Side-chain changes in an antibody Fv modelled against a fungal protein

The target was a GATA-type domain-containing protein from Pleosporales.

Target sequence: MASESHQHSKEPSNPNASESPFKVTMQYDPQGEWTLHRLESATSFGCGQCNKQKKAKLVATRHGQWDDLCCNGCYGLLLSKGK

Starting Fv, with VH and VL each numbered sequentially: VH: QVQLVQSGAEVKKPGSSVKVSCKASGGSSGGLYISWVRQAPGQGLEWMGWIFLIINVANYAQKFQGRVIITADESSNTAYMELNSLKSEDTAVYYCAKMELLESGGSGGWEVLTIGIWGQGTMVTVSS VL: DIVLTQTPLSLPVSLGDQASISCRSSQSVDESIDNNFVHWYLQKPGQSPKLLIYKTSNRFSGVPDRFSGSGSGTDFTLKISRVEAEDLGVYFCSQQPDDDDRTFGAGTKLELK

A model of the two together, with the target as the first chain:
């Protein structure tokens, strides 16, 4: 429902973040270089970490960039290895 | 090998709340995700929601939205499920389960998270 | 919501029989998507469920090779080549159309004749 007009450009923690191509409903606190986002609906994207096509409501960006996405599973694994 | 140990059985009155704990121990603790599933006596399995323990991020099945609160204490590797406004229909065994990042025979990398290792279950009985 | 329909609901067998359990989904599985698959669980009497088969056909760790899974689209099958006493219990299929939603079939009870 809610449009996240957070375009990482509104005095965000990462002023170099690119604009999301998806409708984001929640953004979680950054963990190192990764930021997890919740999308309004399940969305198809390729995960740059496992190289698999995903349909998901959760996606992580690296350094605020939406051109190299990370699925929820890979995000969790990266965090467990030491952030 | 990860093990999930849940808190003990509870007997509750209608209108009250219950909070079940699920402690993960042993094995490598990758990005630990815990799912909650319940089973009424003689019935099938009903998914309630899940949580990513490290960042305390939870999601809920629509049926339970507004009545269930899933939380975590990352320092103790413990997840909690609280169900409010209990009714007799909430009588069930409540399971926590570790979601597994499993590999398959496809092109490299890890697979999607799915429910793998289950706790022993916690019987919650709601009766007047 | 996805509805999973399992057939039969009860499957009487003799030990040593081959058993076949069907799961039909109301939503077709898109094989181009890595996380939209059918999984199978066994719940033995008095025990917690255990994962048997994930992503249609992959056996979970420790699962004997007499268990196999197959299917595509809306139709999925779990087969047991030679039923043993330890295989008795209730089998559930499950579908995960994305990283968030999960649902279970009503179960198929594998029991002795």
């Amino acid at each position: 429902m809610a449009s996240e007009s957070h375009q990482h450009s509104k005095e965000p923690s990462n002023p170099n973040a690119s604009e999301s191509p998806f409708k984001v409903t929640m953004q979680y606190d950054p963990q190192g270089e990764w930021t997890l986002h919740r999308l309004e609906s399940a969305t198809s994207f390729g995960c740059g970490q496992c190289n698999k096509q995903k349909k998901a409501k959760l996606v992580a960006t690296r350094h605020g960039q939406w051109d190299d996405l990370c699925c929820n599973g890979c995000y969790g694994l990266l965090l467990s290895k030491g952030k | 090998q990860v093990q999930l140990v849940q808190s003990g059985a509870e007997v509750k009155k209608p209108g009250s709340s219950v909070k079940v704990s699920c402690k993960a121990s042993g094995g490598s603790s990758g990005g630990l995700y815990i799912s909650w599933v319940r089973q009424a006596p003689g019935q099938g399995l009903e998914w309630m929601g899940w949580i990513f323990l490290i960042i305390n991020v939870a999601n809920y099945a629509q049926k339970f939205q507004g009545r269930v609160i899933i939380t975590a204490d990352e320092s103790s590797n413990t997840a909690y499920m609280e169900l409010n406004s209990l009714k007799s229909e909430d009588t069930a065994v409540y399971y926590c389960a570790k979601m597994e990042l499993l590999e398959s025979g496809g092109s490299g990398g890890w697979e999607v998270l799915t429910i793998g290792i289950w706790g022993q279950g916690t019987m919650v009985t709601v009766s007047s | 919501d996805i509805v999973l329909t399992q057939t039969p609901l009860s499957l009487p067998v003799s030990l040593g029989d081959q058993a076949s359990i069907s799961c039909r989904s109301s939503q077709s599985v898109d094989e181009s998507i890595d996380n939209n698959f059918v999984h199978w669980y066994l719940q033995k009497p008095g025990q917690s469920p255990k994962l048997l088969i994930y992503k249609t056909s992959n056996r979970f760790s420790g699962v004997p090779d007499r268990f196999s899974g197959s299917g595509s689209g809306t139709d999925f099958t779990l087969k047991i080549s030679r039923v043993e006493a330890e295989d008795l219990g209730v089998y559930f299929c499950s579908q995960q159309p994305d990283d968030d939603d999960r649902t279970f079939g009503a179960g198929t009870k594998l029991e002795l004749k």

All structures were modelled rather than measured, so every effect on binding should be read as a prediction.

The first round combined VH G106F with VL D100G, and computationally this binder compared very unfavorably with the starting design, which remained the template. VH G106, in CDR-H3, had only grazed target K52, whereas VL D100, in CDR-L3, had formed salt bridges with target R38 and K57. The variant could not be placed on the target with confidence, so the effects of adding a ring to one loop and removing an acid from the other could not be separated.

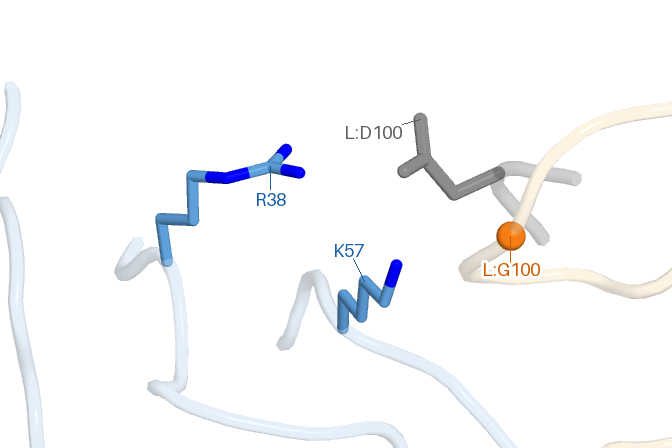
VL D100G near target R38 and K57, with the variant laid onto the earlier pose (old side chain gray, new orange, target residues blue). In every panel, a dashed line is a polar contact in that particular model; some don't hold up in repeat predictions, and the text doesn't count them.

With VH E111W and VL D100W included, the binder was predicted to track the template closely, and neither change was kept. VL W100 gave up the salt bridges but packed against target R38, K57 and L58. In CDR-H3, VH W111 made a backbone hydrogen bond to target K54, which the glutamate had scarcely reached, while VH W110 moved from target L77 to K52. Packing along the long basic side chains may have compensated for the lost charge pairing.

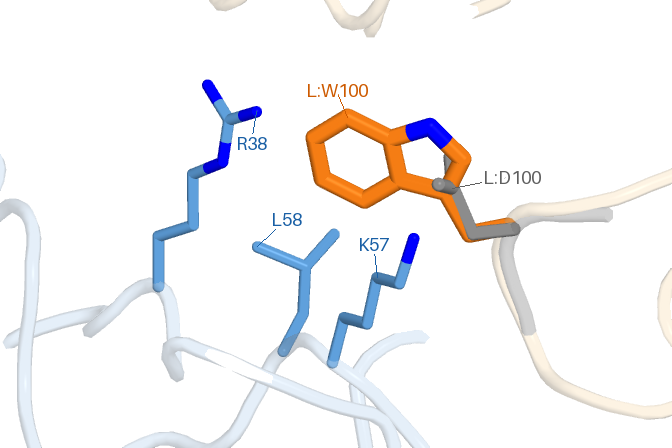
VL D100W beside target R38, K57 and L58.

With VH I55V and VL E31P in place, the binder outperformed the template in the prediction and replaced it. The shorter VH V55, in CDR-H2, still rested on target Q31 but no longer on Y75. VL position 31, in CDR-L1, had no steady contact before or after. Nearby, VH V57 gained packing on target L58 and VH A58 a backbone hydrogen bond to R38, although VL D99 lost hydrogen bonds to the backbone of target K57 and L58. Valine may have let CDR-H2 settle, or proline may have stiffened CDR-L1, but the contacts did not single out either.

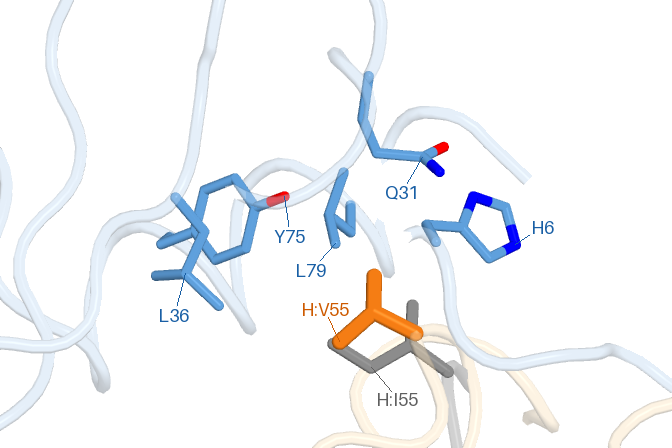
VH I55V among target H6, Q31, L36, Y75 and L79.

With VH L113H, VL D34N and VL D100N, the modelled hold on the target loosened, and the template was retained. VH position 113 lay at the fringe of target N72 in both forms. VL N34, in CDR-L1, kept its main-chain pairing with target Q53 but lost a further hydrogen bond to that backbone. VL N100 lost the aspartate's packing and hydrogen bond at target K57. Replacing acids with neutral amides plausibly weakened the attraction to this lysine-rich stretch.

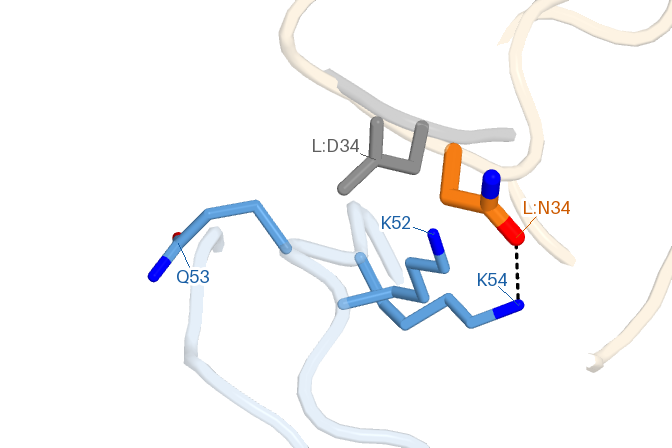
VL D34N beside target K52, Q53 and K54.

Predicted binding went down relative to the template with VH S28R, Y33S and F52H, and the set was dropped. VH position 28 stayed clear of the target. In CDR-H1, VH Y33 had hydrogen-bonded to the backbone of target N72 and G76, but serine made no steady contact. In CDR-H2, VH F52 had covered Y75, G76 and L79 on the same target helix, while histidine packed only on N72. The smaller, more polar replacements probably left too much of that helix uncovered.

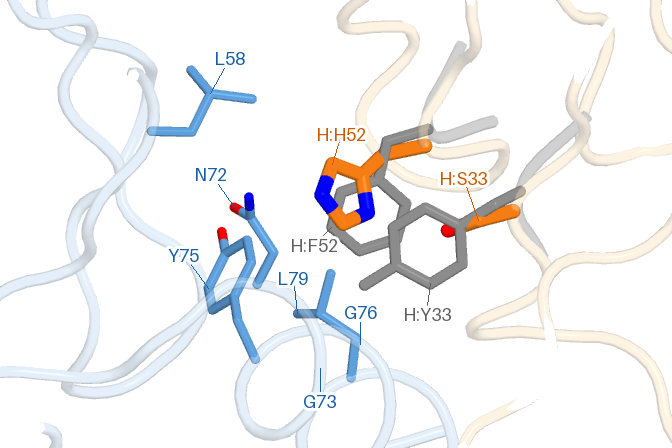
VH F52H and Y33S with target N72, Y75, G76 and L79.

Computationally, the binder carrying VH W50K, VH V55Y and VL D99Y fell far short of the template and was discarded. In the template, VH W50 of CDR-H2 lay against target L58, VH V55 against Q31, and VL D99 paired main chains with target K55 while packing on A56. No reliable pose emerged for the variant. A lysine facing a leucine and bulky rings at close contacts were all plausible liabilities.

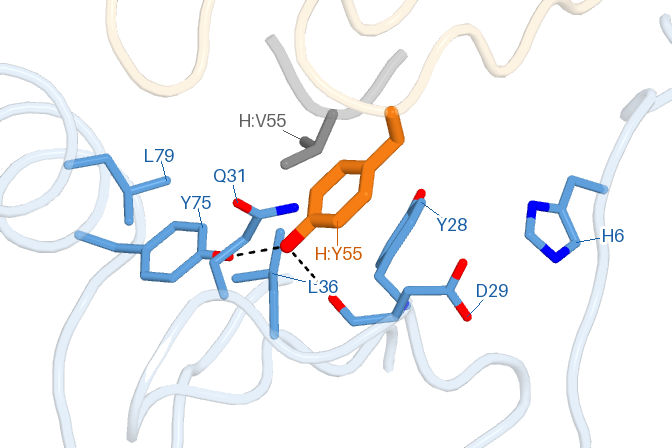
VH V55Y with target Y28, D29, Q31, Y75 and L79.

When VH V57A alone was included, the binder was expected to stay level with the template, which was left unchanged. This CDR-H2 valine had packed on target Y28, L36 and L58. Alanine reached only Y28, which VH V55 now also touched. The valine's extra contacts therefore appeared dispensable, perhaps because its neighbor made up for them.

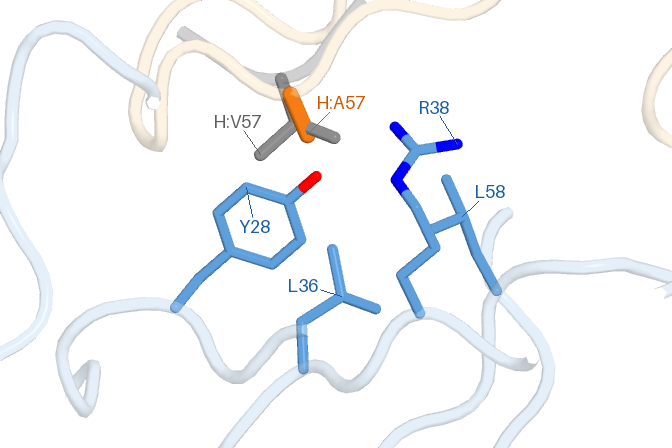
VH V57A facing target Y28, L36, R38 and L58.

With VH F52L and N59R in place, the modelled binder underperformed the template by a wide margin and was rejected. VH L52 retained target Y75 but not G76 or L79. At the end of CDR-H2, VH N59 had hydrogen-bonded to target R38, whereas arginine brought a positive charge close to both R38 and K57. The pose shifted, and the backbone hydrogen bond from VH A58 to target R38 disappeared. Charge repulsion was a likely cause, although the leucine could not be excluded.

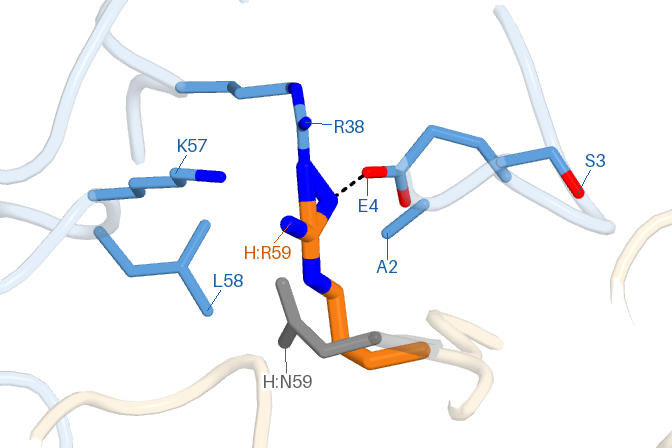
VH N59R near target R38, K57 and L58.

With VH W50D, VH W110G and VL I33Y, the predicted hold loosened greatly, and the template stood. VH D50 abandoned target L58, and VH G110 gave up L77, only brushing C50 and C74. In CDR-L1, VL Y33 did more than the loosely placed isoleucine, hydrogen-bonding to target S44 and packing along Q53 to K55. However, the pose moved and VH Y33 lost its hydrogen bond to the target N72 backbone. The loss of hydrophobic bulk in VH seemingly outweighed any gain in VL.

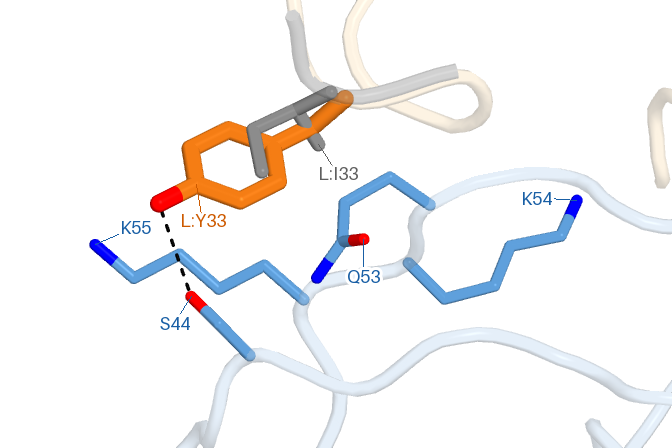
VL I33Y with target S44, Q53, K54 and K55.

Computed binding went sharply down with VH W50L, VL D34E and VL D98Y, so none was adopted. The original residues had engaged target L58 (VH W50), K52 and Q53 (VL D34), and A42 and K55 (VL D98, in CDR-L3). The variant's placement was too uncertain to reveal new contacts. Lysine, aspartate and now leucine at VH position 50 had each accompanied a large predicted loss, suggesting a need for the broad indole ring, though none was tried alone.

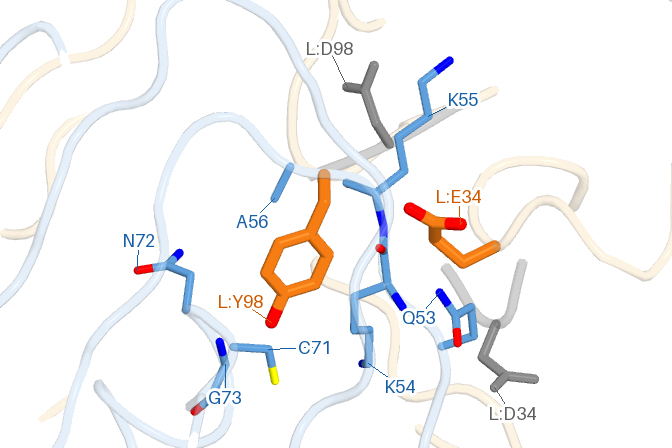
VL D98Y and D34E, laid onto the earlier pose, with target Q53, K54, K55, A56 and N72.

Computationally, the binder carrying VH I54E and VL D98V bound much less favorably than the template and was set aside. VH I54, in CDR-H2, had packed on target L79 and K83, while glutamate lay against S80 instead. VL V98 left target A42 and K55 and hardly reached N72. The pose shifted, detaching VH F52 from target Y75. Putting a charge beside a leucine and removing an acid near a lysine could each have contributed.

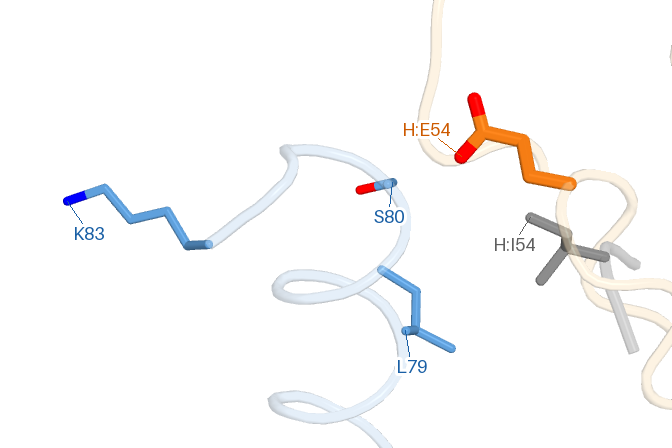
VH I54E near target L79, S80 and K83.

With VH F52L, VH V57A and VL I33L included, the binder was predicted to outbind the template, and all were carried forward. As before, VH L52 kept only target Y75, and VH A57 only Y28. VL L33 packed on target Q53 and K55, which isoleucine had merely skimmed. Since VH V57A had been neutral alone, the differently branched VL leucine was a plausible source of the gain, though it was not isolated. The tolerance of VH F52L here also pointed to VH N59R as the earlier liability.

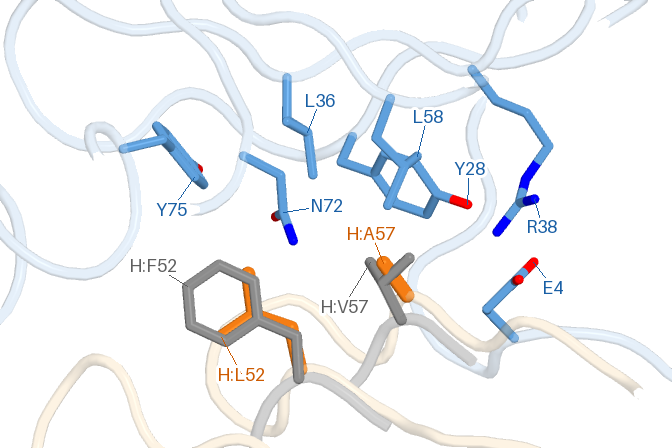
VH V57A and F52L with target Y28, L36, L58 and Y75.

With VH Y33F and A57W in place, the binder markedly underperformed the new template in the model, and both were dropped. VH F33 still packed on the target helix but, lacking a hydroxyl, lost the hydrogen bonds to N72 and G76. VH W57 reached beyond target Y28 to R38 and L58, yet VH V55 left Q31 and VH A58 lost its bond to R38. The indole may have crowded CDR-H2 out of position, compounding the missing hydroxyl.

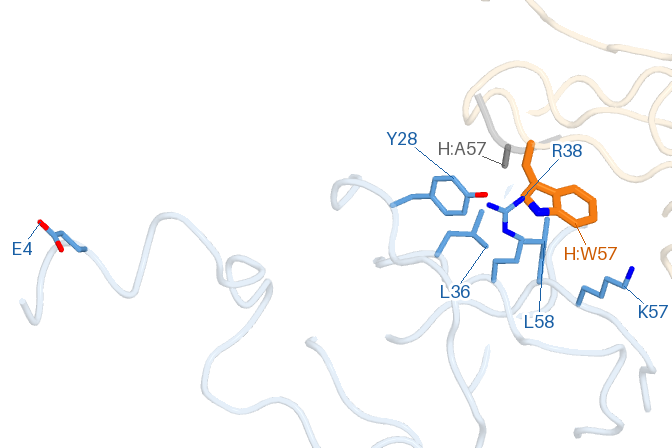
VH A57W among target Y28, L36, R38, K57 and L58.

With VH S29D, G31Q and L52S, the computed hold slackened greatly, leaving the template in place. VH position 29 made no steady contact either way. VH G31, in CDR-H1, had made a backbone hydrogen bond to target S80 that glutamine did not preserve. VH S52 no longer reached target Y75, and VH Y33 lost its packing on N72. Both the close approach permitted by glycine and the hydrophobic cover from leucine may have mattered.

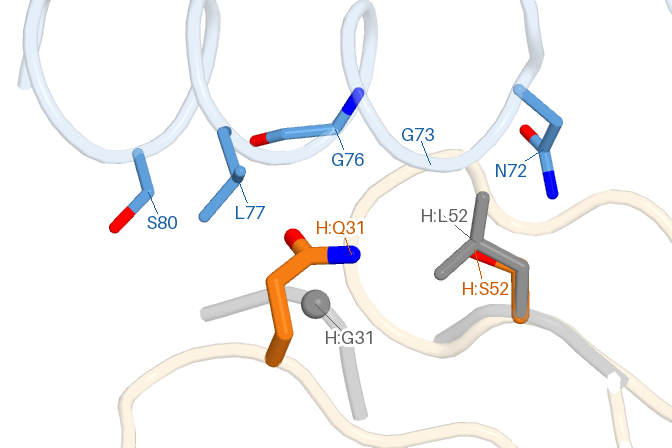
VH G31Q and L52S with target N72, G76, L77 and S80, the old binder laid onto the new pose.

Predicted binding went up with VH W110L, which became part of the template. Tryptophan had packed on target L77. Leucine kept that contact, added G73 and made a backbone hydrogen bond to K52, while VL D34 gained a salt bridge with the same lysine. Because the change was made alone, the gain could be assigned to it. A compact hydrophobic side chain apparently fitted the helix better, letting the neighboring loops close on target K52.

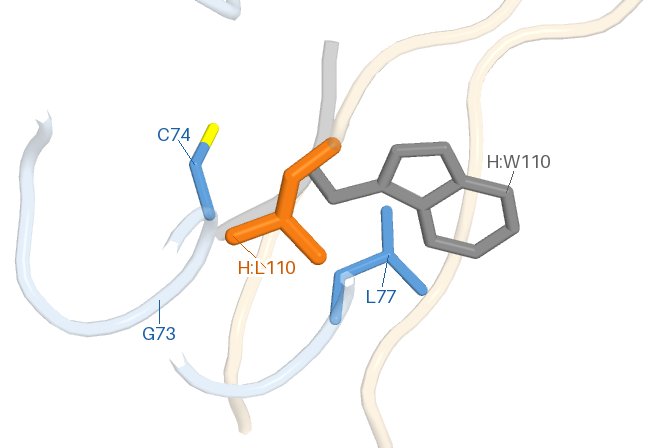
VH W110L against target G73, C74 and L77.

Computationally, the binder carrying VH G30D, VH L110Y and VL L33I compared very poorly with the template and was not kept. VH D30, in CDR-H1, lost the glycine's backbone hydrogen bond to target S80. VH Y110 retained target L77 but lost G73 and K52, and the salt bridge from VH E111 to K52 also broke. VL I33 packed on the same residues as leucine, so the VH changes were the likelier causes, with a ring at position 110 again appearing too bulky.

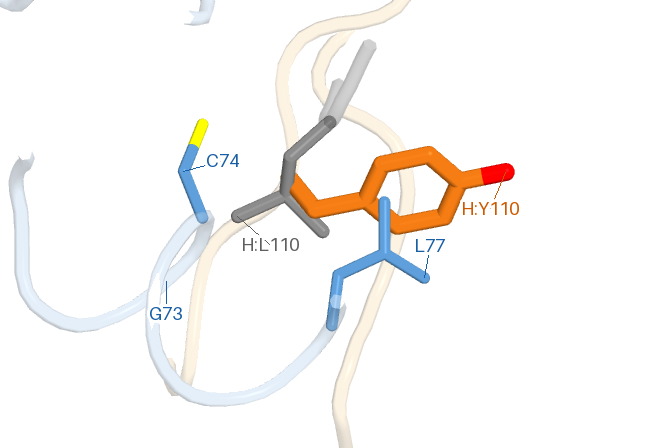
VH L110Y against target G73, C74 and L77.

The best design overall carried VH F52L, I55V, V57A and W110L together with VL E31P and I33L. It had a confidently modelled interface and was predicted to bind far better than the starting Fv.

Final sequence: VH: QVQLVQSGAEVKKPGSSVKVSCKASGGSSGGLYISWVRQAPGQGLEWMGWILLIVNAANYAQKFQGRVIITADESSNTAYMELNSLKSEDTAVYYCAKMELLESGGSGGLEVLTIGIWGQGTMVTVSS VL: DIVLTQTPLSLPVSLGDQASISCRSSQSVDPSLDNNFVHWYLQKPGQSPKLLIYKTSNRFSGVPDRFSGSGSGTDFTLKISRVEAEDLGVYFCSQQPDDDDRTFGAGTKLELK

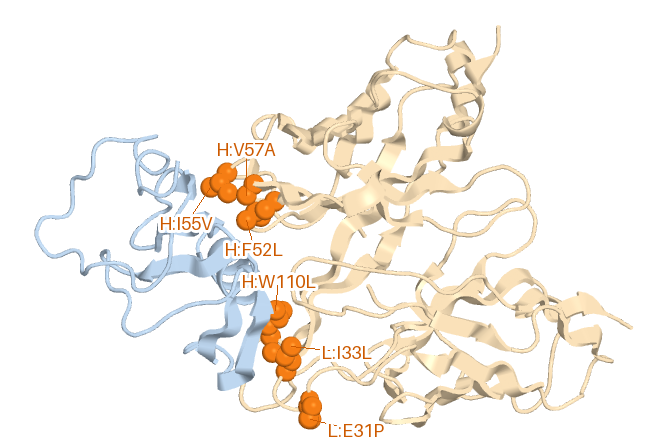
The final complex, with the target pale blue, the binder pale orange and side chains that differ from the start as orange spheres.

Along the target helix from N72 to K81, the predictions favored tyrosine at VH 33 for hydrogen bonding, hydrophobic residues at VH 52 over Y75 and at VH 101 and 110 over G73 and L77, and glycines at VH 30 and 31 near S80. The clearest single lesson was leucine in preference to tryptophan at VH 110. Across target Y28, Q31 and L58, the favored arrangement was tryptophan at VH 50, aliphatic residues at VH 54 and 55, and a small one at VH 57, with neutral VH N59 hydrogen-bonding to R38.

The basic target stretch from K52 to K57 was best matched by main-chain hydrogen bonds, packing from VL L33, and acids at VH 111 and VL 34, 98, 99 and 100, although tryptophans at VH 111 and VL 100 were tolerated together. The predictions disfavored positive charge near target R38 and K57, polar replacements for the hydrophobic residues of CDR-H2, and large rings at VH 55, 57 and 110. Most of these preferences were inferred from combined changes and remained tentative for any single position.